Mutational analysis of a minibinder against a PUM-HD domain-containing protein

The target was a PUM-HD domain-containing protein from Oryza.

Target sequence: MMVMRLKGLMVMMSCQKYGSNVIEKCLTFGSIHDRLVIAADITGAGEDQILMMMMDEHGNYMIQKMLETIADEWVVDLIVTVVNRNFFRLIHNIHGRHVLARLQIMLAARERRRLLALLTPPLDYMG

Starting minibinder sequence: MRRLTPEEAFVVFLLAIALSILEDRADEPETRGDLKYLRELIDGYPADVAAEAIREARARRAARQ

A model of the two together, with the target as the first chain:
């Protein structure tokens, strides 16, 4: 049985049916500032709360949605840090595996962008 | 009258932002249940604090439009 030990409201909301719908709409329809404020509350809740979200039936989707809707790489980097520190717990949890799969897709895309940048001459190359 | 901690005040502020976003979509049937949930959660805080936070969130969104 999973008992939610909530300290952040946005984390609590992300881990239940109606609350997760609210957060999803905020991340989808909110201004860039609104989305960043919500993400800051979630990420600022601390590693244990983020891990709880990753292993929750609703919260795991909210982590993925946050990664999809916020372009800033600091979000991905923070999530990678939590994943690296808690890898064994996540790979043995079905919801955690969804986060891992999504994160791997995003990291592969980042690697692809890095590779393309190395193959493309700088704009001032001809100068 | 009870004073909210800075953390509680920030939570009320976040709820107010969410409410302002969802209210723009209040005509959508799927949003009505989400709005009911959100309003019930906000009702757990002092009404004067909640009303102030809601006015501020609406003003911030209006200024950005």
């Amino acid at each position: 049985m999973m008992v939610m030990r909530l300290k952040g409201l946005m984390v609590m909301m992300s881990c239940q049916k109606y609350g997760s719908n609210v957060i999803e709409k905020c991340l989808t329809f909110g201004s860039i500032h609104d989305r960043l404020v919500i993400a800051a509350d979630i990420t600022g809740a601390g590693e244990d709360q983020i891990l709880m979200m990753m292993m929750d039936e609703h919260g795991n989707y909210m982590i993925q949605k946050m990664l999809e809707t916020i372009a800033d790489e600091w979000v991905v980097d923070l999530i990678v840090t939590v994943v690296n520190r808690n890898f064994f717990r996540l790979i043995h949890n079905i919801h955690g595996r969804h986060v891992l799969a999504r994160l791997q897709i995003m990291l592969a895309a980042r690697e692809r962008r890095r590779l393309l940048a190395l193959l493309t001459p700088p704009l001032d190359y001809m100068g | 009258m009870r004073r909210l901690t800075p953390e509680e005040a920030f939570v009320v502020f976040l709820l107010a932002i969410a409410l302002s976003i969802l209210e723009d979509r209040a005509d959508e049937p799927e949003t009505r249940g989400d709005l009911k949930y959100l309003r019930e959660l906000i009702d757990g805080y002092p009404a004067d604090v909640a009303a102030e936070a809601i006015r501020e969130a609406r003003a911030r969104r209006a200024a950005r439009q």

All structures and binding effects described here were computed, not measured.

Following Tyr45Phe, the target was predicted to be bound better than by the starting design. This binder loop residue had no persistent contact with the target before or after losing its hydroxyl group, although binder Leu15 gained a contact with target Met13. The benefit may therefore have been indirect. The variant became the best design so far.

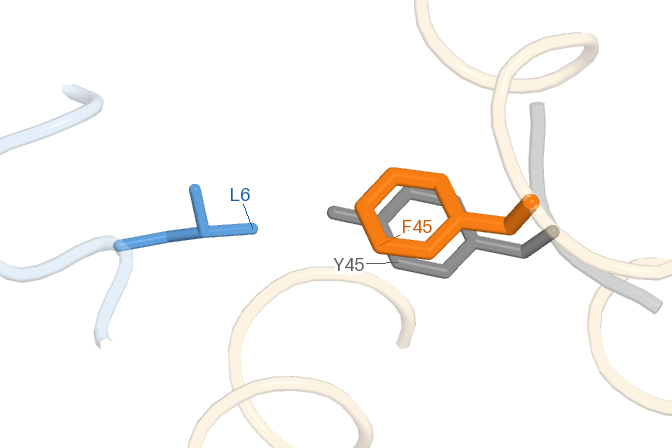
Tyr45Phe near target Leu6, with the old side chain in gray, the new one in orange and target residues in blue. Here and below, any dashes link polar atoms that lie close in one sampled model; the text goes by what most predictions agree on, which may be fewer bonds.

For Glu7Asp+Tyr37Glu+Arg60Leu, the predicted outcome was a large loss of affinity. No reliable complex was obtained. Binder Tyr37, in helix 2, had lain against target Met13, Gln16, Tyr18 and Gly19 and hydrogen-bonded to Gln16, while Arg60, in helix 3, had hydrogen-bonded to target His33. Glu7, in helix 1, had no lasting contact. Replacing the ring with a carboxylate plausibly cost packing surface, but the three effects could not be separated. The variant was discarded.

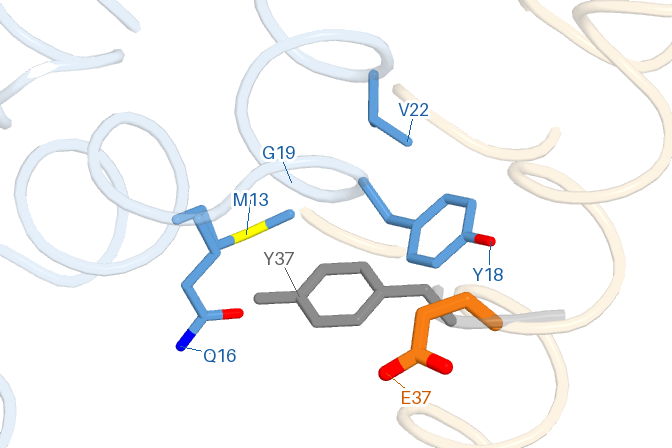
Tyr37Glu with target Met13, Gln16, Tyr18, Gly19 and Val22.

The computed effect of Glu8Tyr+Ile21Val+Leu38His was strongly unfavorable for binding. In binder helix 1, Glu8 had rested on target Leu6, and Ile21 on target Cys26, Phe29, Gly30 and Asp34. Leu38, in helix 2, had only grazed target Val22. A shorter valine and a polar histidine could each have weakened nonpolar packing, but no new contacts could be assigned with confidence. None of the mutations was kept.

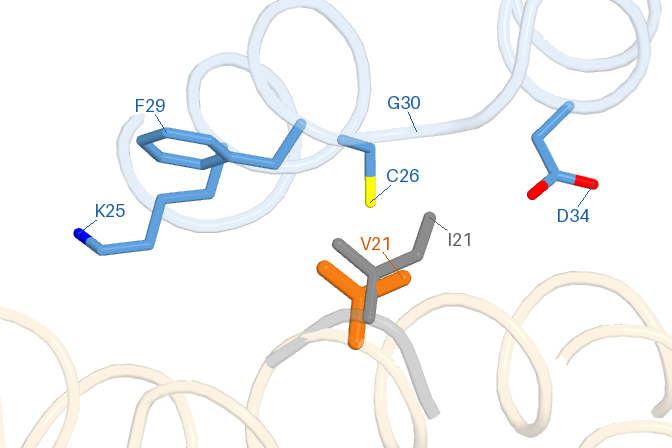
Ile21Val, overlaid on the earlier pose, with target Lys25, Cys26, Phe29, Gly30 and Asp34.

Our calculations indicated that Val11Trp+Glu30Gln+Asp34Val strongly disfavored complex formation. Binder Asp34, in helix 2, had hydrogen-bonded to target Asn21 and formed a salt bridge with target Lys25, and valine could supply neither interaction. Glu30Gln removed a second negative charge near that lysine, while tryptophan added bulk where Val11, in helix 1, had met target Leu6. Any of these could have contributed. The variant had no dependable binding pose and was set aside.

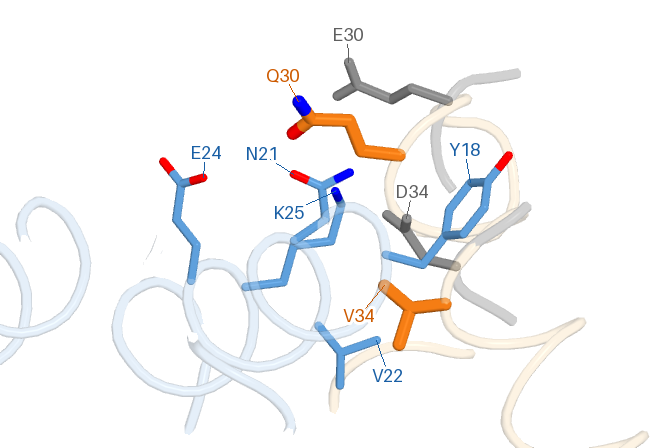
Asp34Val and Glu30Gln, overlaid on the earlier pose, with target Tyr18, Asn21, Val22, Glu24 and Lys25.

With Tyr37Phe, the target was expected to be bound less well than by the best design so far. The ring still lay against target Gln16, Tyr18 and Gly19, but the hydrogen bond to Gln16 disappeared with the hydroxyl group. Both this residue and binder Leu15 also lost contact with target Met13. The hydroxyl therefore seemed useful in this design, and tyrosine was retained.

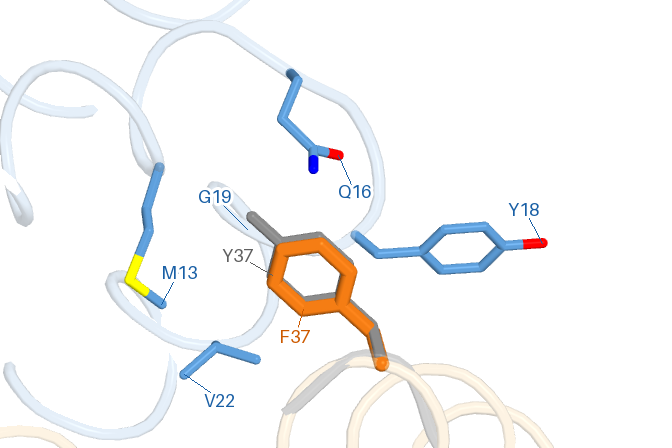
Tyr37Phe with target Met13, Gln16, Tyr18, Gly19 and Val22.

For Arg25Asp, the prediction was a large drop in affinity. Binder Arg25, in helix 1, had lain against target Phe29. Arginine offers an aromatic ring a long aliphatic stem and a flat, cationic head, whereas aspartate is short and anionic. Loss of that packing probably explained why no credible complex emerged, and the mutation was rejected.

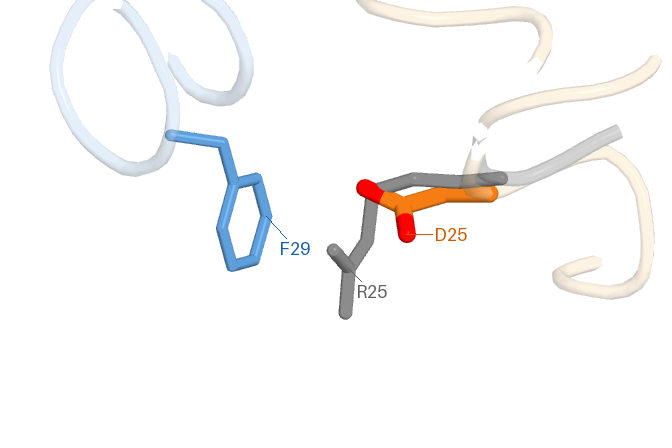
Arg25Asp, overlaid on the earlier pose, with target Phe29.

The modelled effect of Leu22Gln on binding was highly unfavorable. Binder Leu22, in helix 1, had nestled against target Val22 and Lys25. Although the variant could not be placed reliably, the result suggested that a polar amide was a poor substitute for a hydrocarbon beside the valine and the lysine's aliphatic stem. Leucine was kept.

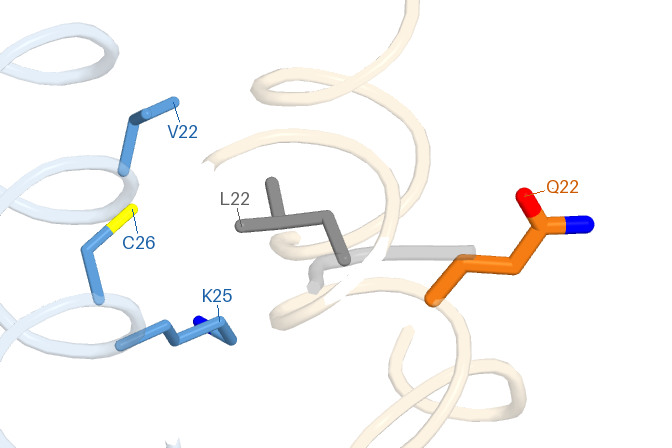
Leu22Gln, overlaid on the earlier pose, with target Val22, Lys25 and Cys26.

Our calculations showed that Arg25Asn greatly disfavored association with the target. As with aspartate, no trustworthy pose was found. Because asparagine is neutral, an added negative charge could not account for both results. More likely, both short, polar side chains covered target Phe29 poorly. Arginine remained in place.

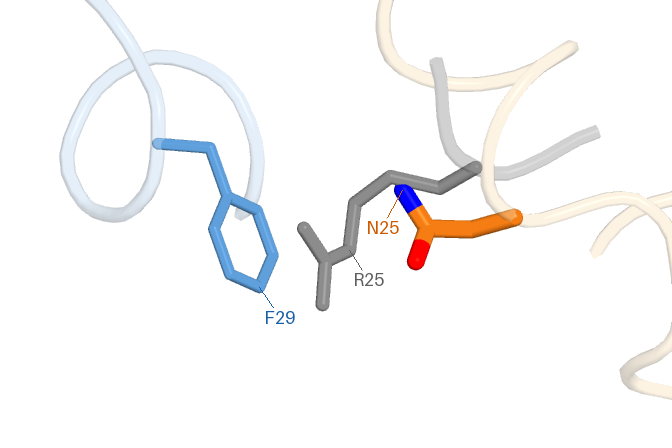
Arg25Asn with target Phe29.

After Ala18Gln+Arg60Val+Arg64Ala, the target was predicted to be bound far more weakly than by the best design so far. Binder Ala18, in helix 1, had lightly touched target Val22 and Cys26, where glutamine may have been too large or too polar. The helix 3 mutations removed the side chains that had hydrogen-bonded to target His33 (Arg60) and met target Ser31 and formed a salt bridge with target Asp34 (Arg64). With no reliable complex to inspect, the cause remained open. The variant was dropped.

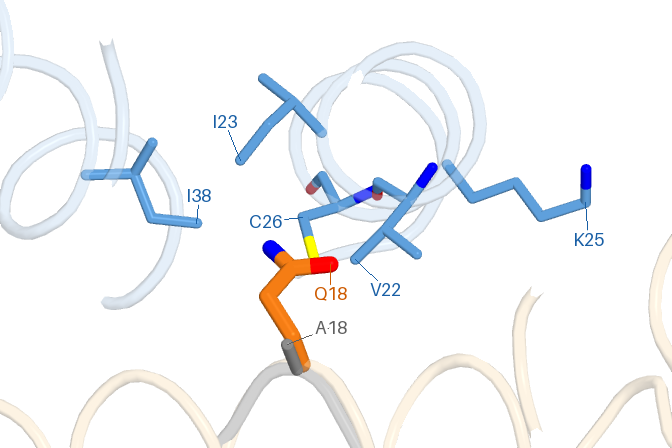
Ala18Gln, overlaid on the earlier pose, with target Val22, Ile23, Lys25, Cys26 and Ile38.

For Glu7Pro+Ala18Arg+Glu28Asp, the computed outcome was a severe loss of affinity. The binding pose was again uncertain. Binder Glu7 had made no lasting contact, and loop residue Glu28 had only brushed target Lys25. Arginine may have crowded target Val22 and Cys26, as suspected for glutamine, although proline could also have disturbed helix 1. The mutations were not adopted.

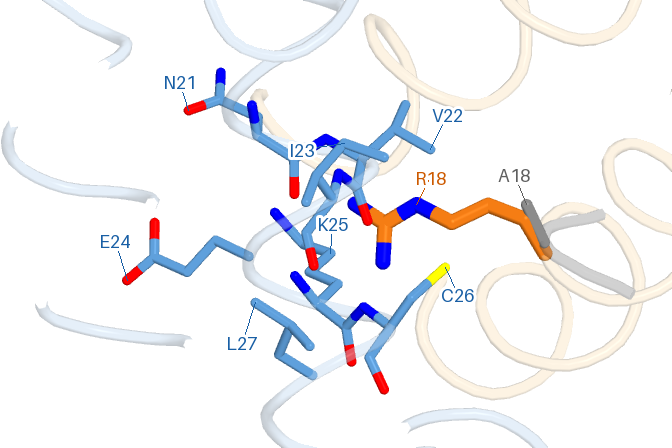
Ala18Arg, overlaid on the earlier pose, with target Asn21 through Leu27.

The predicted effect of Glu7Arg+Phe10Tyr+Arg25Lys, all in binder helix 1, was unfavorable for binding. Arg7 reached target Leu6, residue 10 shifted from target Val37 to Asp41, and Lys25 preserved the contact with target Phe29. Binder Tyr37 lost its contact with target Met13. The more polar ring may have suited the valine less well, but no mutation was tested alone, and none was carried forward.

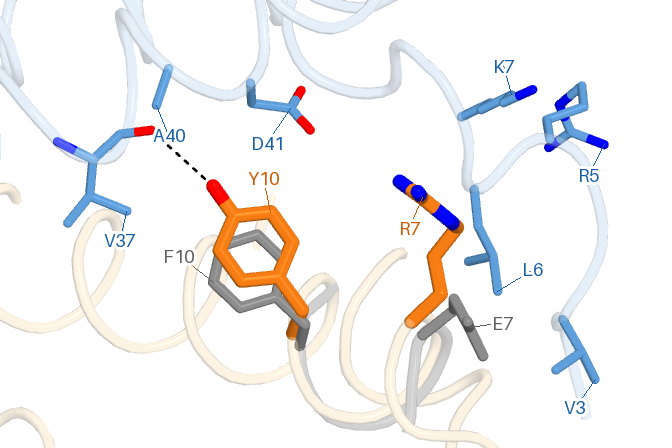
Glu7Arg and Phe10Tyr with target residues including Leu6, Val37 and Asp41.

Our calculations indicated that Tyr37Thr strongly disfavored binding. No well-defined complex remained. Threonine has a hydroxyl group but was probably too short to span target Met13, Gln16, Tyr18 and Gly19. Since the penalty exceeded that for phenylalanine, the ring appeared to matter more than the hydroxyl. Tyrosine was again retained.

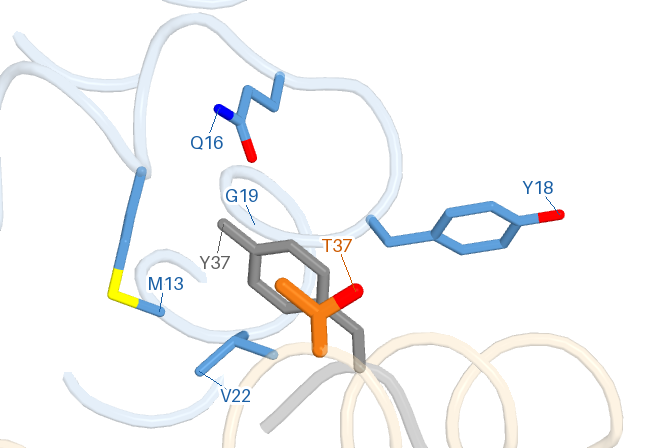
Tyr37Thr with target Met13, Gln16, Tyr18, Gly19 and Val22.

Following Val11Pro+Arg25Ser+Arg60His, the target was expected to be held much less tightly than by the best design so far. Binder Pro11 still met target Leu6, but Ser25 made only marginal contact with target Phe29, and His60 did not replace the hydrogen bond to target His33. The result agreed with those for other short residues at position 25, although proline may also have strained helix 1. The variant was discarded.

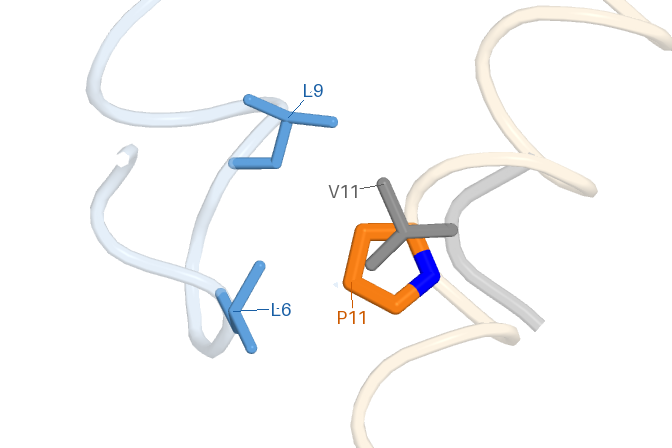
Val11Pro with target Leu6 and Leu9.

For Glu30Asp+Ile54Arg+Ala62Glu, the predicted outcome was a large gain of affinity. Binder residue 30, in helix 2, only brushed target Lys25 in either form, and positions 54 and 62, in helix 3, had no persistent target contact before or after. Elsewhere, binder Phe10 gained contact with target Asp41, and binder Phe13 and Ile17 with target Val37. Binder Leu15 and Tyr37 lost target Met13, and Ile21 lost target Phe29. The helices may have settled differently against the target, but the mutated residues' own contacts did not explain the gain, and none could be credited alone. This variant became the best design so far.

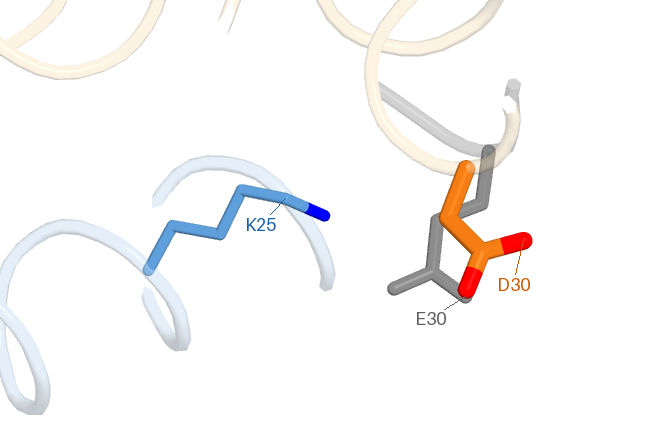
Glu30Asp with target Lys25.

The calculated effect of Glu7Leu+Asp34Arg+Tyr37Thr was very unfavorable for binding. Binder Glu7 had only skimmed target Leu6. Arginine at position 34 put a positive charge where aspartate had paired with target Lys25 and hydrogen-bonded to Asn21, and threonine removed the ring, a change already predicted to be costly alone. The variant yielded no convincing complex and was rejected.

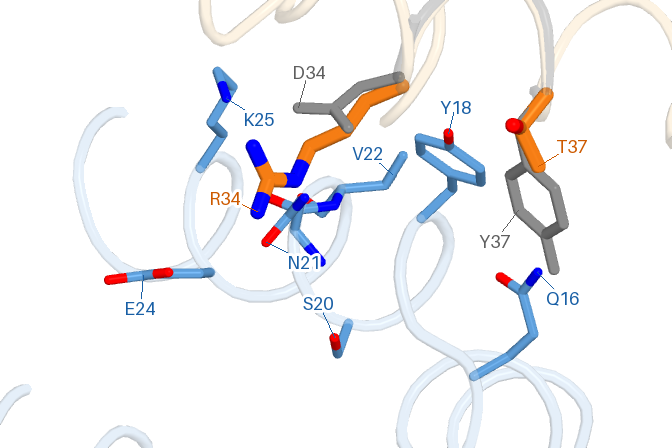
Tyr37Thr and Asp34Arg, overlaid on the earlier pose, with target residues including Gln16, Tyr18, Asn21 and Lys25.

According to our calculations, Glu8Lys+Leu14Phe+Gly33Asp greatly disfavored complex formation. In binder helix 1, residue 8 stayed at the edge of target Leu6, while residue 14 kept target Met10 but exchanged Val37 and Asp41 for Ile38. Asp33, in helix 2, lay against target Tyr18, which glycine had hardly reached. Binder Ile21 and Phe45 also gained contacts with target Phe29 and Met4, respectively. These additions did not explain the loss, which might have reflected a poorly fitting ring or a carboxylate pressed against Tyr18. The mutations were not kept.

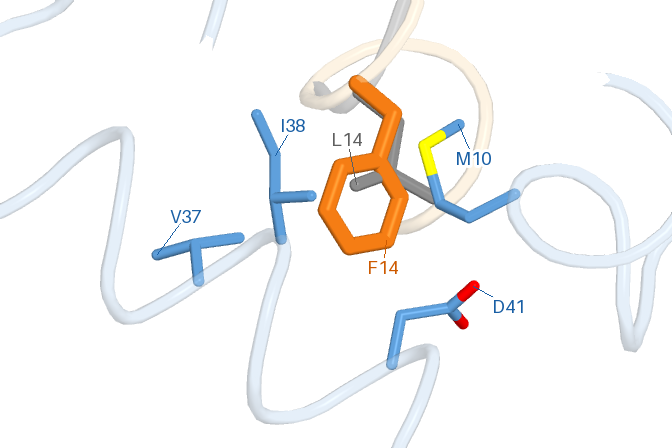
Leu14Phe with target Met10, Val37, Ile38 and Asp41.

With Arg25Tyr+Asp34Glu+Arg60Gln, the target was predicted to be bound far worse than by the best design so far. The binder adopted a different pose. Its Tyr25 met target Tyr18 instead of Phe29, and its Glu34 met target Gln16 instead of Asn21 and Lys25. Gln60 lacked the salt bridge that Arg60 had by then formed with target Asp34. Conserving the charge at binder position 34 thus did not preserve its interactions in this combination. The variant was set aside.

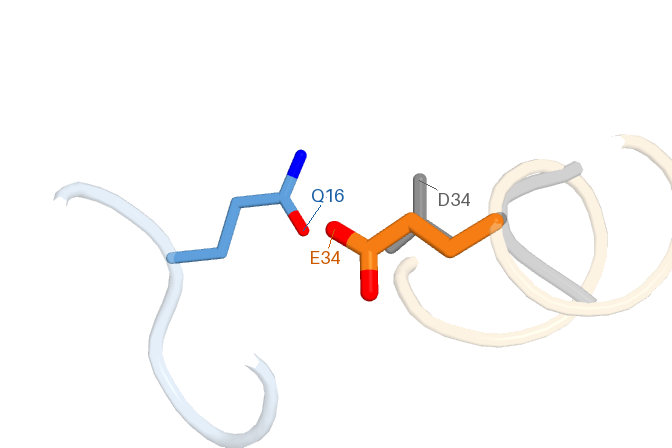
Asp34Glu with target Gln16, with the old binder overlaid on the new pose.

For Val11Ile+Arg25His+Tyr37Phe, the predicted outcome was essentially unchanged affinity. Binder Ile11 grazed target Leu9 instead of resting on Leu6, His25 maintained contact with target Phe29, and Phe37 still covered target Gln16, Tyr18 and Gly19. Binder Leu14 traded target Val37 for Leu9, which binder Phe45 no longer reached. Tyr37 had already lost its hydrogen bond in the best design so far, which may explain why phenylalanine was now tolerated, although compensation by the other mutations was possible. The variant was not adopted.

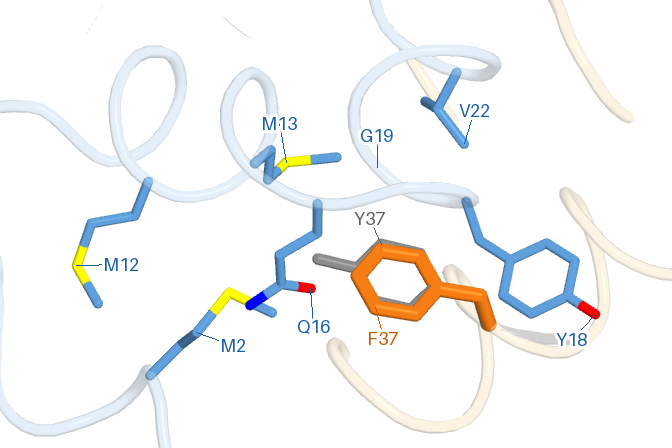
Tyr37Phe with target residues including Met13, Gln16, Tyr18 and Gly19.

The computed effect of Glu7Asp+Val11Ile+Thr31Ser was approximately neutral for binding. Binder Asp7 lost a faint contact with target Leu6, and Ile11 left Leu6 to brush target Arg5 and Leu9. Residue 31, in helix 2, remained in slight contact with target Lys25. These conservative changes seemed to involve only the margins of the interface, and they were not carried forward.

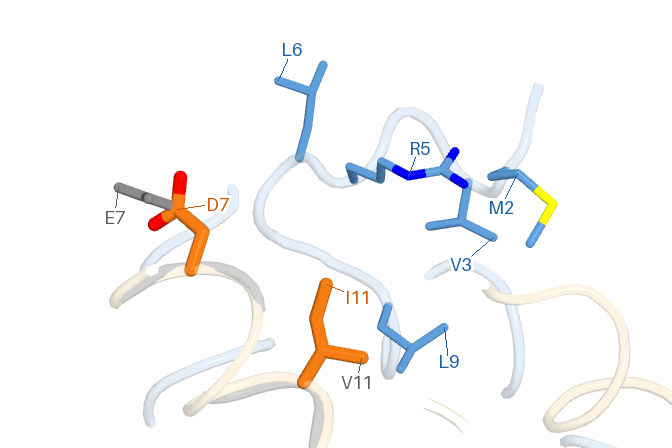
Val11Ile and Glu7Asp with target Met2, Val3, Arg5, Leu6 and Leu9.

The best design overall carried Glu30Asp+Tyr45Phe+Ile54Arg+Ala62Glu. It was predicted to bind far better than the starting design, and its interface was modelled with confidence. In this complex, binder Phe45 lay against target Leu6 and Leu9.

Final minibinder sequence: MRRLTPEEAFVVFLLAIALSILEDRADEPDTRGDLKYLRELIDGFPADVAAEARREARARREARQ

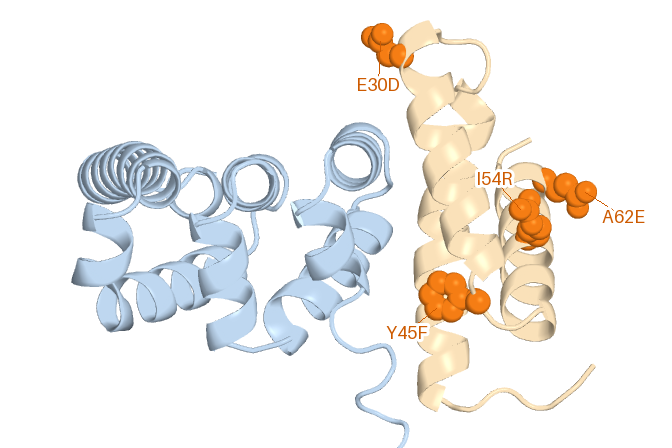
The final complex, with the target in pale blue, the binder in pale orange and side chains differing from the start as orange spheres.

Taken together, the predictions favored a largely nonpolar face on binder helix 1. Val11 and Leu15 covered target Leu6 and Leu9; Phe10, Phe13, Leu14 and Ile17 lay around target Val37, with Leu14 also reaching Met10; and Ile21 met target Cys26. Single mutations gave the clearest support for leucine at binder position 22, against target Val22 and Lys25, arginine at position 25, against target Phe29, and an aromatic ring at position 37, across target Gln16, Tyr18 and Gly19. Histidine at 25 and phenylalanine at 37 were tolerated together in one combination. Binder Leu38 and Leu41 added packing against target Val22 and Met13, and phenylalanine was preferred to tyrosine at loop position 45.

The predictions also favored keeping binder Asp34 for target Asn21 and Lys25, Arg60 for target Asp34, and a small Ala18, although these were changed only alongside other residues. They argued against a polar residue at binder position 22, short polar residues at 25 and loss of the ring at 37. The predicted gains came from preserving these side chains while changing positions that had little or no direct contact with the target.